# Refining a Minibinder Against a MarR-Family Regulator, One Trial at a Time

The target was a MarR-family transcriptional regulator from Pseudonocardiaceae, possibly a single domain of it. Proteins of this family are bacterial regulators that bind DNA. The binder was an 89-residue minibinder.

Target sequence: MHNPPSTALEAVWETMMETTHAADAALDRLGLTLATAYALWAIDPGEDPPTMGVMAQRLRCAASSLTFISDRLVKLDYVTRTEDPTNRRYRVLALTDSGRSARREVIEALTAASPVSRLSESDQRALVRLLSKALAG

Starting binder sequence: SPSLSSAILIFMELYEKDLGDPYGTFKSSLGESGVPPDSELGRAFRRWLRLDDLSESGDEENFSWEEYEEAADELKDVLQRKAEELRNA

Backbone model:
């Protein structure tokens, strides 16, 4: 018998586990792991390409992890690493056309797989508010 | 040594299979003294490790992503050659 989660942490954990398990096949078809998929999602096509430093903060990951993740995304031709136009010592991660398409597929696959998508819009907004507050400390 | 040889092979398996964090795993498997200091691998590892420590400390003034990526590429190239030697021995 499956017991419902009794703590907020268990609920978050189980929600994420269900999401990732159900999305495995779609991510595999794109050549992505959860880490590279989240990185791809974190690059907003509506903003100027983020720097590597901004991406490390956004992903809450170590420099070594980001280097490895970005190497994989470059190899897949989903991103390019280019000079920051305002400072040649920094690099930015820019989506390619295939990266934009893969990003859309990632968002669709994870959204369709996630129990979060079964919540009403107002409950989803409330969840974002609560989790953002927790993440801000 | 067997510990160093194992760490080299594990790094390349993780790297080739796009698994986990090969650099972080290599670092945690060995301390700085786990690699002979007067070797090509020792020099590449220490260069990378210094930059990795700067990134962990948040010292933005002395940390360069370009230098970090170059150091990481150099370390990977050396590890790849060493792994090939171990696999063919």
């Amino acid at each position: 018998m499956h017991n419902p989660p009794s703590t907020a942490l268990e609920a978050v954990w189980e929600t994420m586990m269900e999401t990732t398990h159900a999305a495995d096949a779609a991510l595999d078809r794109l050549g992505l792991t959860l880490a590279t998929a989240y990185a791809l999602w974190a690059i907003d096509p509506g903003e100027d390409p983020p720097t590597m430093g901004v991406m490390a903060q956004r992903l809450r990951c170590a420099a070594s992890s980001l280097t490895f993740i970005s190497d994989r995304l470059v190899k897949l031709d989903y991103v390019t690493r280019t000079e920051d136009p305002t400072n040649r010592r920094y690099r930015v991660l820019a989506l390619t056309d295939s990266g934009r398409s893969a990003r859309r597929e990632v968002i669709e696959a994870l959204t369709a797989a996630s129990p979060v998508s079964r919540l009403s819009e107002s409950d989803q907004r409330a969840l974002v508010r609560l989790l953002s507050k927790a993440l801000a400390g | 040594s067997p510990s160093l040889s194992s760490a080299i092979l594990i790094f390349m398996e993780l790297y080739e299979k796009d698994l986990g964090d090969p650099y972080g795993t290599f670092k945690s498997s060995l301390g700085e003294s786990g690699v002979p200091p007067d070797s090509e691998l020792g020099r590449a590892f220490r260069r990378w490790l210094r930059l990795d420590d700067l990134s962990e400390s948040g010292d933005e003034e002395n940390f360069s992503w370009e230098e970090y990526e170059e150091a990481a590429d150099e370390l990977k190239d050396v590890l790849q050659r060493k792994a090939e030697e171990l696999r063919n021995a």

No binding was measured for anything described here: the structures and the effects on binding alike were computed.

The site on the target combined three kinds of surface. Its helices offered a mostly nonpolar patch (M52, G53, A56, A63, L66 and F68) and, close by, the hydroxyl-bearing S64, S65 and T67. Around these lay positive charge, from R72 on a helix, R81 and R91 on strands, and R88 and R89 in a loop beside Y90. D71 was an acidic exception.

The starting binder met this surface mainly through its first and fourth helices. Binder Y15 and P22 rested against target F68, and binder D18 formed a salt bridge with target R72. Binder D21 hydrogen-bonded to target S64 and S65. On helix 4, binder W65 filled the area around target M52, G53, A63 and L66, Y68 covered A63 and S64, and E69 paired with R81 and R91.

Each trial below changed one or two binder residues in the current lead, meaning the running best design.

## Trial 1: E66P

E66P, on binder helix 4, was predicted to be favorable for binding, and it became part of the current lead. E66 had made only slight contact with target R88, R89 and R91, whereas P66 lay firmly against R89 and R91. Neighboring binder W65 also gained a backbone-to-backbone hydrogen bond with R89. A plausible reason is that the compact, nonpolar proline fitted closely against the arginine side chains, although a glutamate's charge might have seemed the more obvious partner.

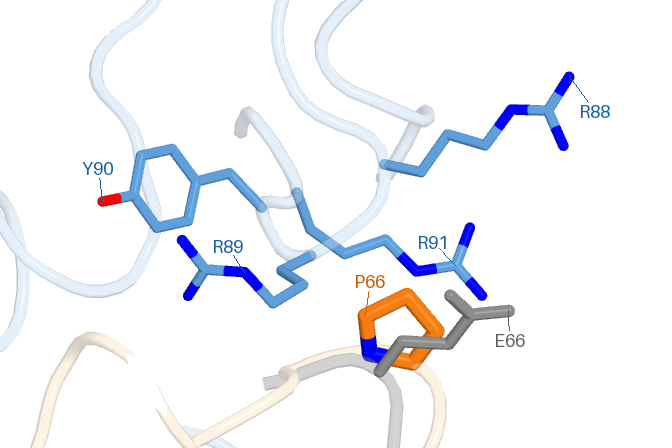
Close-up of E66P, with the old side chain in gray, the new one in orange and target residues R88, R89, Y90 and R91 in blue. Each close-up shows one of several predicted models, with close polar atoms joined by dashes; the text counts only contacts that most of the models share.

## Trial 2: M12D

The model said that M12D, on binder helix 1, strengthened the interface with the target, so this substitution was carried forward too. Neither M12 nor D12 had a steady contact with the target. The changes appeared elsewhere: binder Y15 gained a hydrogen bond to target D71 and P66 reached Y90, while binder E60 lost a backbone hydrogen bond to R89 and E69 lost its packing against R91. These mixed shifts do not explain the predicted gain.

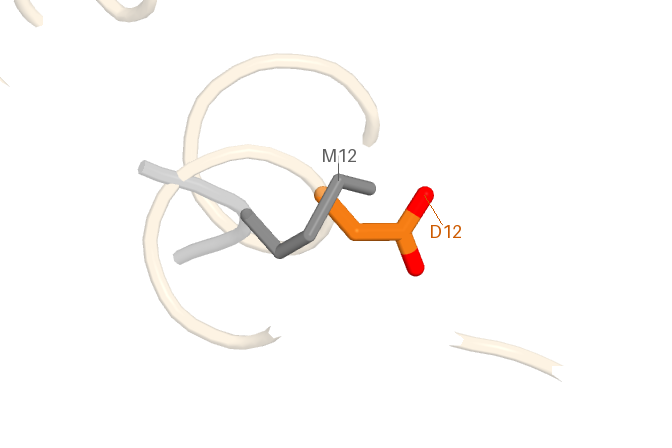
Close-up of M12D, where no target residue is near enough to be drawn.

## Trial 3: Y68N/K76R

With Y68N/K76R, both on binder helix 4, the variant's engagement with the target likely faded relative to the current lead, which was kept. Y68 had covered target A63 and S64 and hydrogen-bonded to the backbone of S64. N68 kept only a hydrogen bond, now to T67. Residue 76 grazed target D71 both before and after. The smaller, non-aromatic asparagine probably gave up useful contact area, but the two substitutions were not separated.

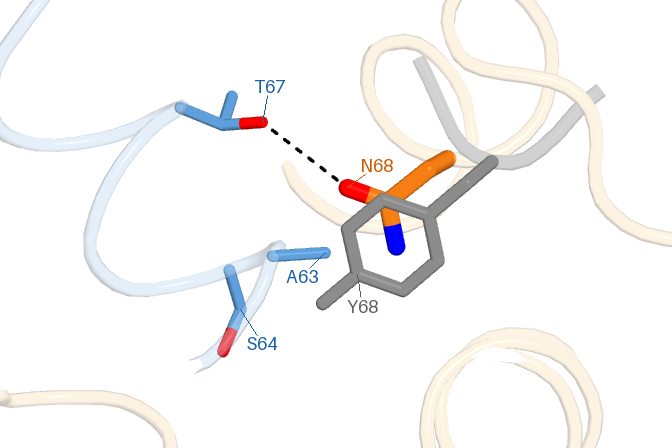
Close-up of Y68N, with target residues A63, S64 and T67.

## Trial 4: D21K/F63L

D21K/F63L, two loop changes in the binder, was predicted to be strongly unfavorable for binding, and the current lead stood. Before the change, D21 lightly touched target S64 and S65, and F63 lightly touched A63. The variant's placement on the target was too uncertain for its new contacts to be read. Reversing the charge at 21 and trimming an aromatic ring at 63 could each have hurt, and this trial cannot say which mattered.

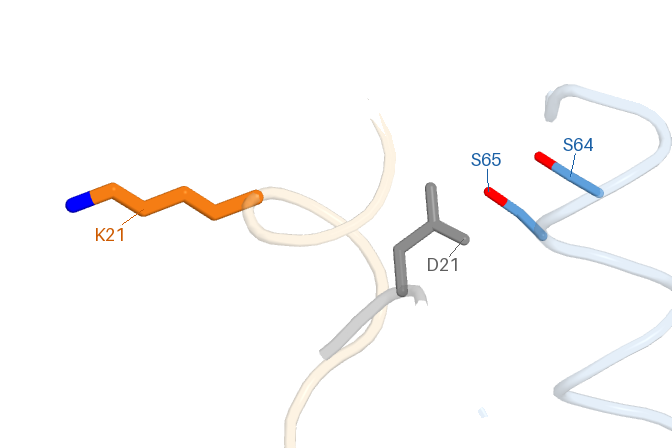
Close-up of D21K, laid onto the earlier design's pose, with target residues S64 and S65.

## Trial 5: I8L/P66E

The model said that I8L/P66E, on binder helices 1 and 4, weakened the interface with the target compared with the current lead, which was retained. Residue 8 had no steady target contact in either form. At 66, proline's packing against target R89 and Y90 disappeared, and the restored glutamate sat near target E83, a residue of the same charge. That repulsion may have contributed, in keeping with the first trial, where the opposite change at 66 was made alone.

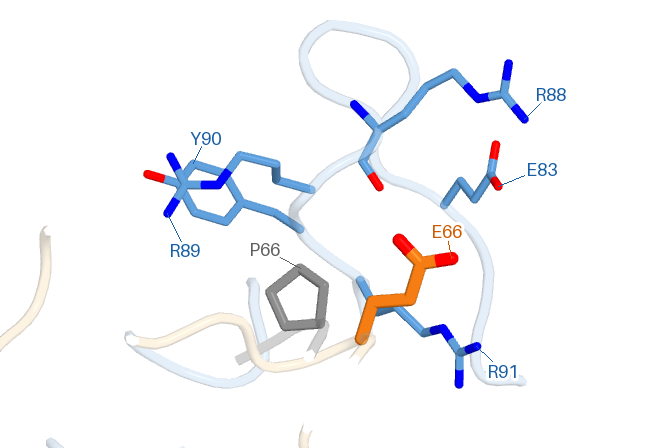
Close-up of P66E, with target residues E83, R88, R89, Y90 and R91.

## Trial 6: D21S

The D21S variant's engagement with the target likely faded sharply, and the current lead was unchanged. This loop substitution exchanged D21's light touch on target S64 and S65 for packing against F68. Binder D52 and S55 even gained hydrogen bonds, to S64 and A63 respectively. Against that, binder Y15 lost its packing on F68, and Y68 lost its packing on S64. Losing those aromatic contacts may have mattered, but the contacts do not fully account for so large a predicted drop.

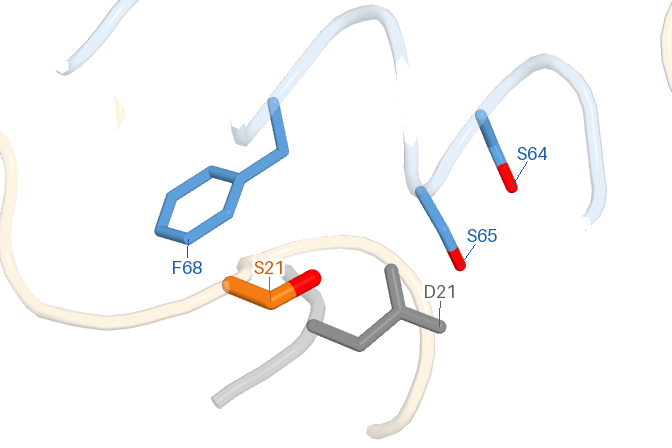
Close-up of D21S, with target residues S64, S65 and F68.

## Trial 7: S55D/E69L

S55D/E69L, on binder helices 3 and 4, was predicted to be favorable for binding, and both substitutions joined the current lead. S55 had only grazed target A63; D55 packed on it and hydrogen-bonded to its backbone. E69 had made slight contact with M52, R81 and R91, while L69 packed against all three and T67. Leucine's nonpolar side chain plausibly suited this mixed surface, but the pair was tested together, so neither change can claim the gain.

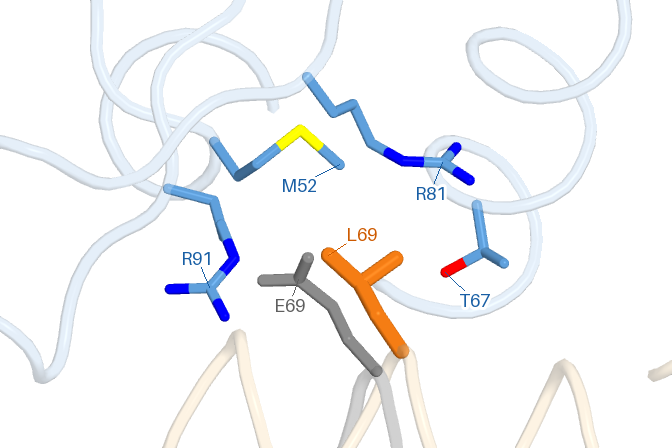
Close-up of E69L, with target residues M52, T67, R81 and R91.

## Trial 8: D18N

The model said that D18N, in a binder loop, left the interface with the target intact, with no real difference from the current lead, which remained in place. D18 had packed on target R72 and formed a salt bridge with it. N18 kept the packing but, being uncharged, lost the salt bridge. The inference is that this charge pair added little to predicted binding beyond the contact itself.

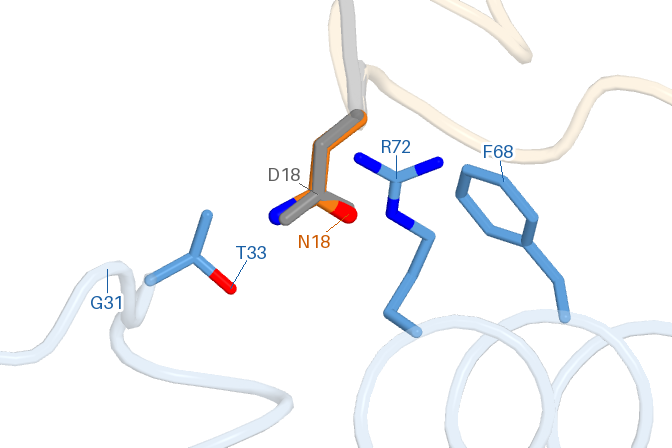
Close-up of D18N, with target residues G31, T33, F68 and R72.

## Trial 9: L69W

The L69W variant's engagement with the target likely faded severely, so L69 stayed in the current lead. On binder helix 4, W69 still packed on target R81 and R91 but lost M52 and T67. Binder E61 and F63 also lost their backbone hydrogen bonds to R89, and P66 lost its packing on R91. The bulkier tryptophan probably did not fit where leucine had, disturbing its surroundings.

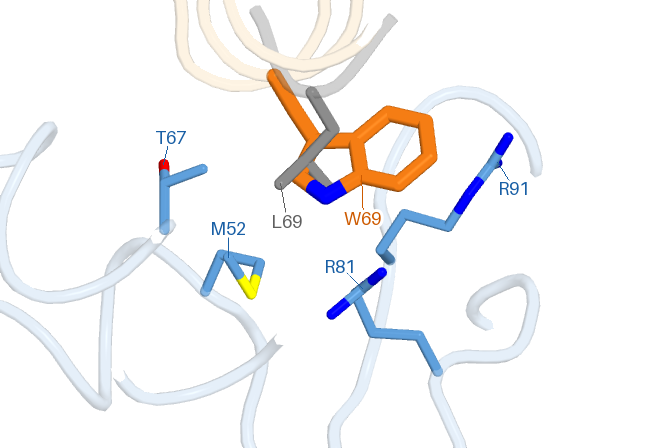
Close-up of L69W, with target residues M52, T67, R81 and R91.

## Trial 10: L14R/D18N

L14R/D18N, on binder helix 1 and in the loop after it, was predicted to be neutral for binding, and the current lead was kept. Residue 14 only brushed target F68, whether leucine or arginine. N18 again packed on R72 without a salt bridge. Binder D21 gained contacts with S64 and S65 while Y15 lost packing on D71, with no net benefit predicted. Position 14 was probably too peripheral for its chemistry to count for much.

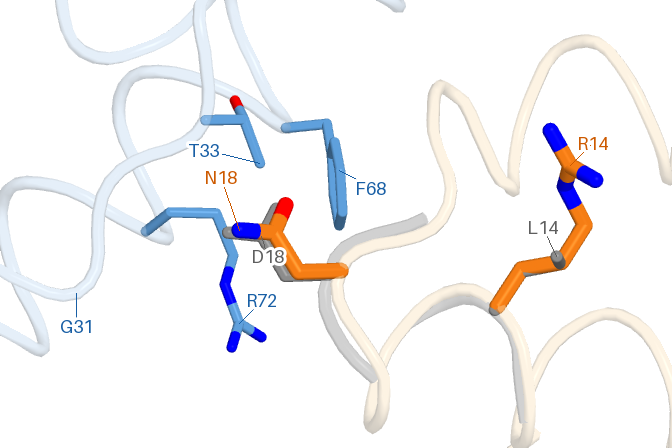
Close-up of D18N/L14R, with target residues G31, T33, F68 and R72.

## Trial 11: D18N/L19Q

The model said that D18N/L19Q, two neighboring loop changes in the binder, left the interface with the target intact, about level with the current lead, which did not change. N18 once more kept its packing on target R72 without the salt bridge. At 19, leucine and glutamine alike made only marginal contact with F68, which may be why swapping a nonpolar side chain for a polar one had little predicted effect.

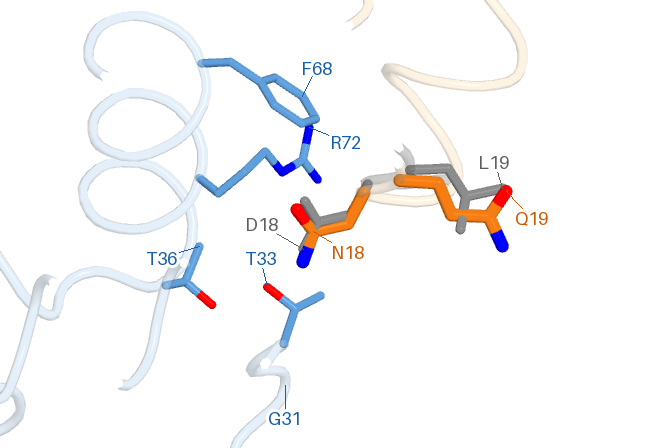
Close-up of D18N/L19Q, with target residues G31, T33, T36, F68 and R72.

## Trial 12: L19I

The L19I variant's engagement with the target likely remained steady, and the current lead kept L19. This loop substitution exchanged two nonpolar side chains of equal size, and both made the same faint contact with target F68. With so little contact at stake, a small change of shape would be expected to matter little.

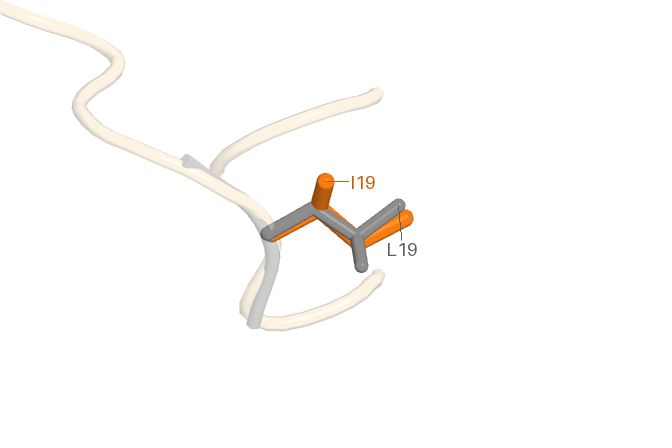
Close-up of L19I, where no target residue is near enough to be drawn.

## Trial 13: W65F

W65F, on binder helix 4, was predicted to be unfavorable for binding, and W65 stayed in the current lead. F65 still packed on target M52, G53, A63 and L66, and even added A56. Binder D21 also gained packing and a hydrogen bond at S64. The list of contacts therefore does not explain the decline. One possibility is that phenylalanine, though aromatic, was too small to fill the space tryptophan had occupied.

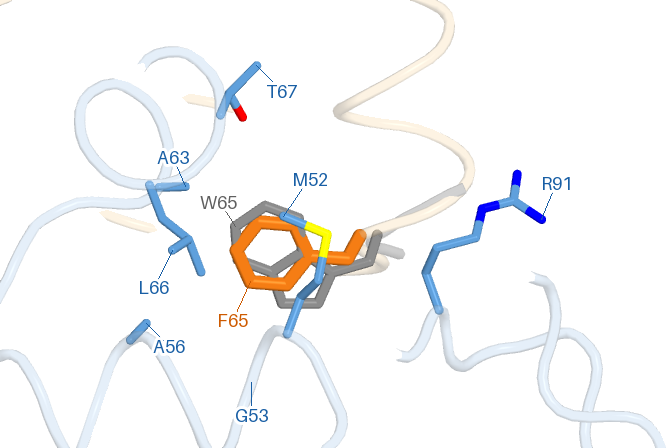
Close-up of W65F, with target residues M52, G53, A56, A63, L66, T67 and R91.

## Trial 14: P66D/Y68L

The model said that P66D/Y68L, both on binder helix 4, weakened the interface with the target relative to the current lead, which was retained. D66 formed a salt bridge with target R91 but lost P66's packing on R89. L68 kept A63 but lost both the packing on S64 and the hydrogen bond to its backbone, which leucine's nonpolar side chain cannot make. The new salt bridge evidently did not offset the combined losses, though the blame cannot be divided.

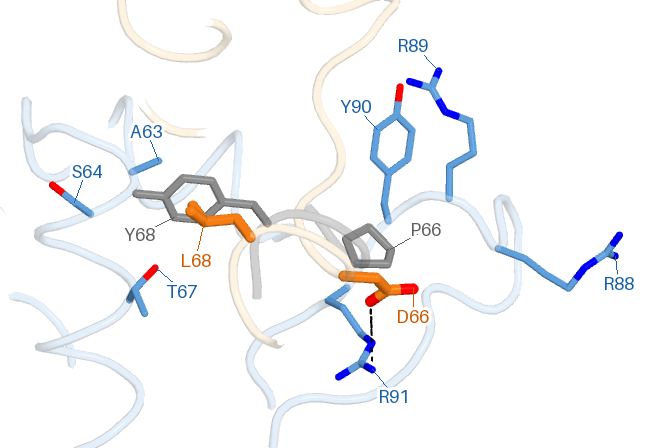
Close-up of P66D/Y68L, with target residues A63, S64, T67, R88, R89, Y90 and R91.

## Trial 15: E61Y

The E61Y variant's engagement with the target likely remained steady, and the current lead kept E61. In this binder loop, residue 61 held target R89 through a hydrogen bond from its own backbone, and that bond was present with either side chain. This probably explains why exchanging an acidic side chain for an aromatic one made little predicted difference.

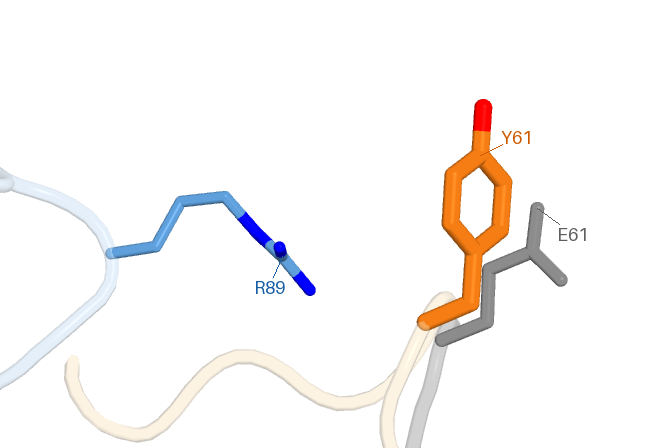
Close-up of E61Y, with target residue R89.

## Trial 16: D18I/N62Q

D18I/N62Q, two loop changes in the binder, was predicted to be unfavorable for binding, and the current lead stood. I18 lost the salt bridge with target R72 but packed on T33, F68 and R72. N62 had merely grazed R89, and Q62 lost even that. Since D18N had been neutral, the missing charge alone seems an unlikely cause. A nonpolar side chain beside R72 may have suited the site poorly, but N62Q could also have contributed.

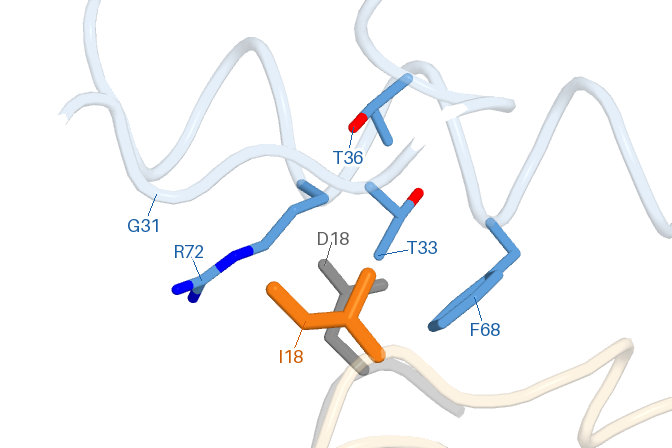
Close-up of D18I, with target residues G31, T33, T36, F68 and R72.

## Trial 17: L69R

The model said that L69R, on binder helix 4, severely weakened the interface with the target, and L69 remained in the current lead. R69 formed a salt bridge with target D71 but came close to the like-charged R81 and lost leucine's packing. The backbone hydrogen bonds from binder E61 and F63 to R89 disappeared as well. Repulsion in this arginine-rich area probably outweighed the new charge pair.

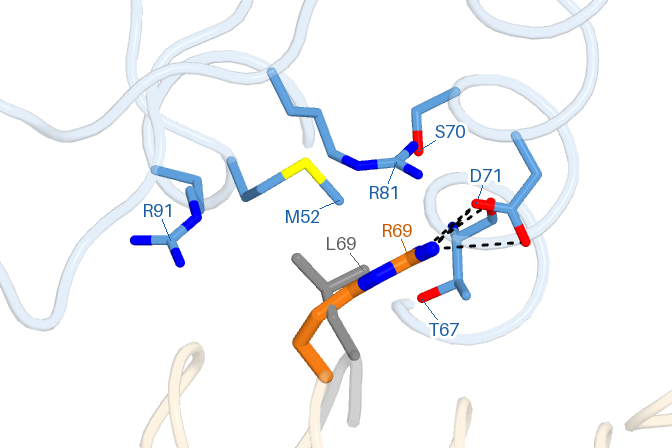
Close-up of L69R, with target residues M52, T67, S70, D71, R81 and R91.

## The Final Design

The best design overall was the one reached in Trial 7, which carried E66P, M12D, S55D and E69L. It was predicted to bind far better than the starting binder.

Final binder sequence: SPSLSSAILIFDELYEKDLGDPYGTFKSSLGESGVPPDSELGRAFRRWLRLDDLDESGDEENFSWPEYLEAADELKDVLQRKAEELRNA

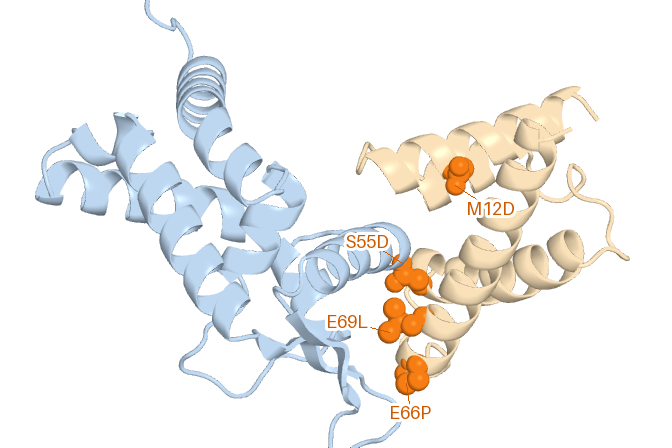
The whole final complex, with the target in pale blue, the binder in pale orange and the side chains that differ from the start as orange spheres.

## What This Target Wants From a Binder

The predictions favored a binder whose fourth helix carried most of the interface. At 65, they favored a large aromatic side chain over target M52, G53, A63 and L66, with tryptophan preferred to phenylalanine. At 68, tyrosine both packed and hydrogen-bonded near S64; asparagine and leucine fared worse, though each was tested alongside another change.

Next to the target's arginines, compact nonpolar side chains did better than opposite charge might suggest. At 66, proline was preferred to glutamate when tested alone, and variants with glutamate or aspartate there also declined in combination. At 69, leucine was clearly preferred to bulky tryptophan and to positively charged arginine. Its advantage over glutamate is less certain, because E69L arrived with S55D. That same pairing leaves the value of aspartate at 55, with its hydrogen bond to A63, promising but unproven.

In the loops, the predictions favored keeping aspartate at 21: serine alone brought a large decline, as did lysine combined with F63L. Position 18 tolerated asparagine in place of aspartate, so contact with R72 seemed to matter more than the salt bridge, while isoleucine there is best treated with caution. Positions 19 and 61 were permissive to the changes tried, as was 14, although arginine there was tried only alongside D18N.

Two habits are worth avoiding. One is counting a new salt bridge or hydrogen bond as a gain without asking what packing was lost to make it. The other is ignoring residues away from the interface, since M12D was predicted to help without touching the target at all.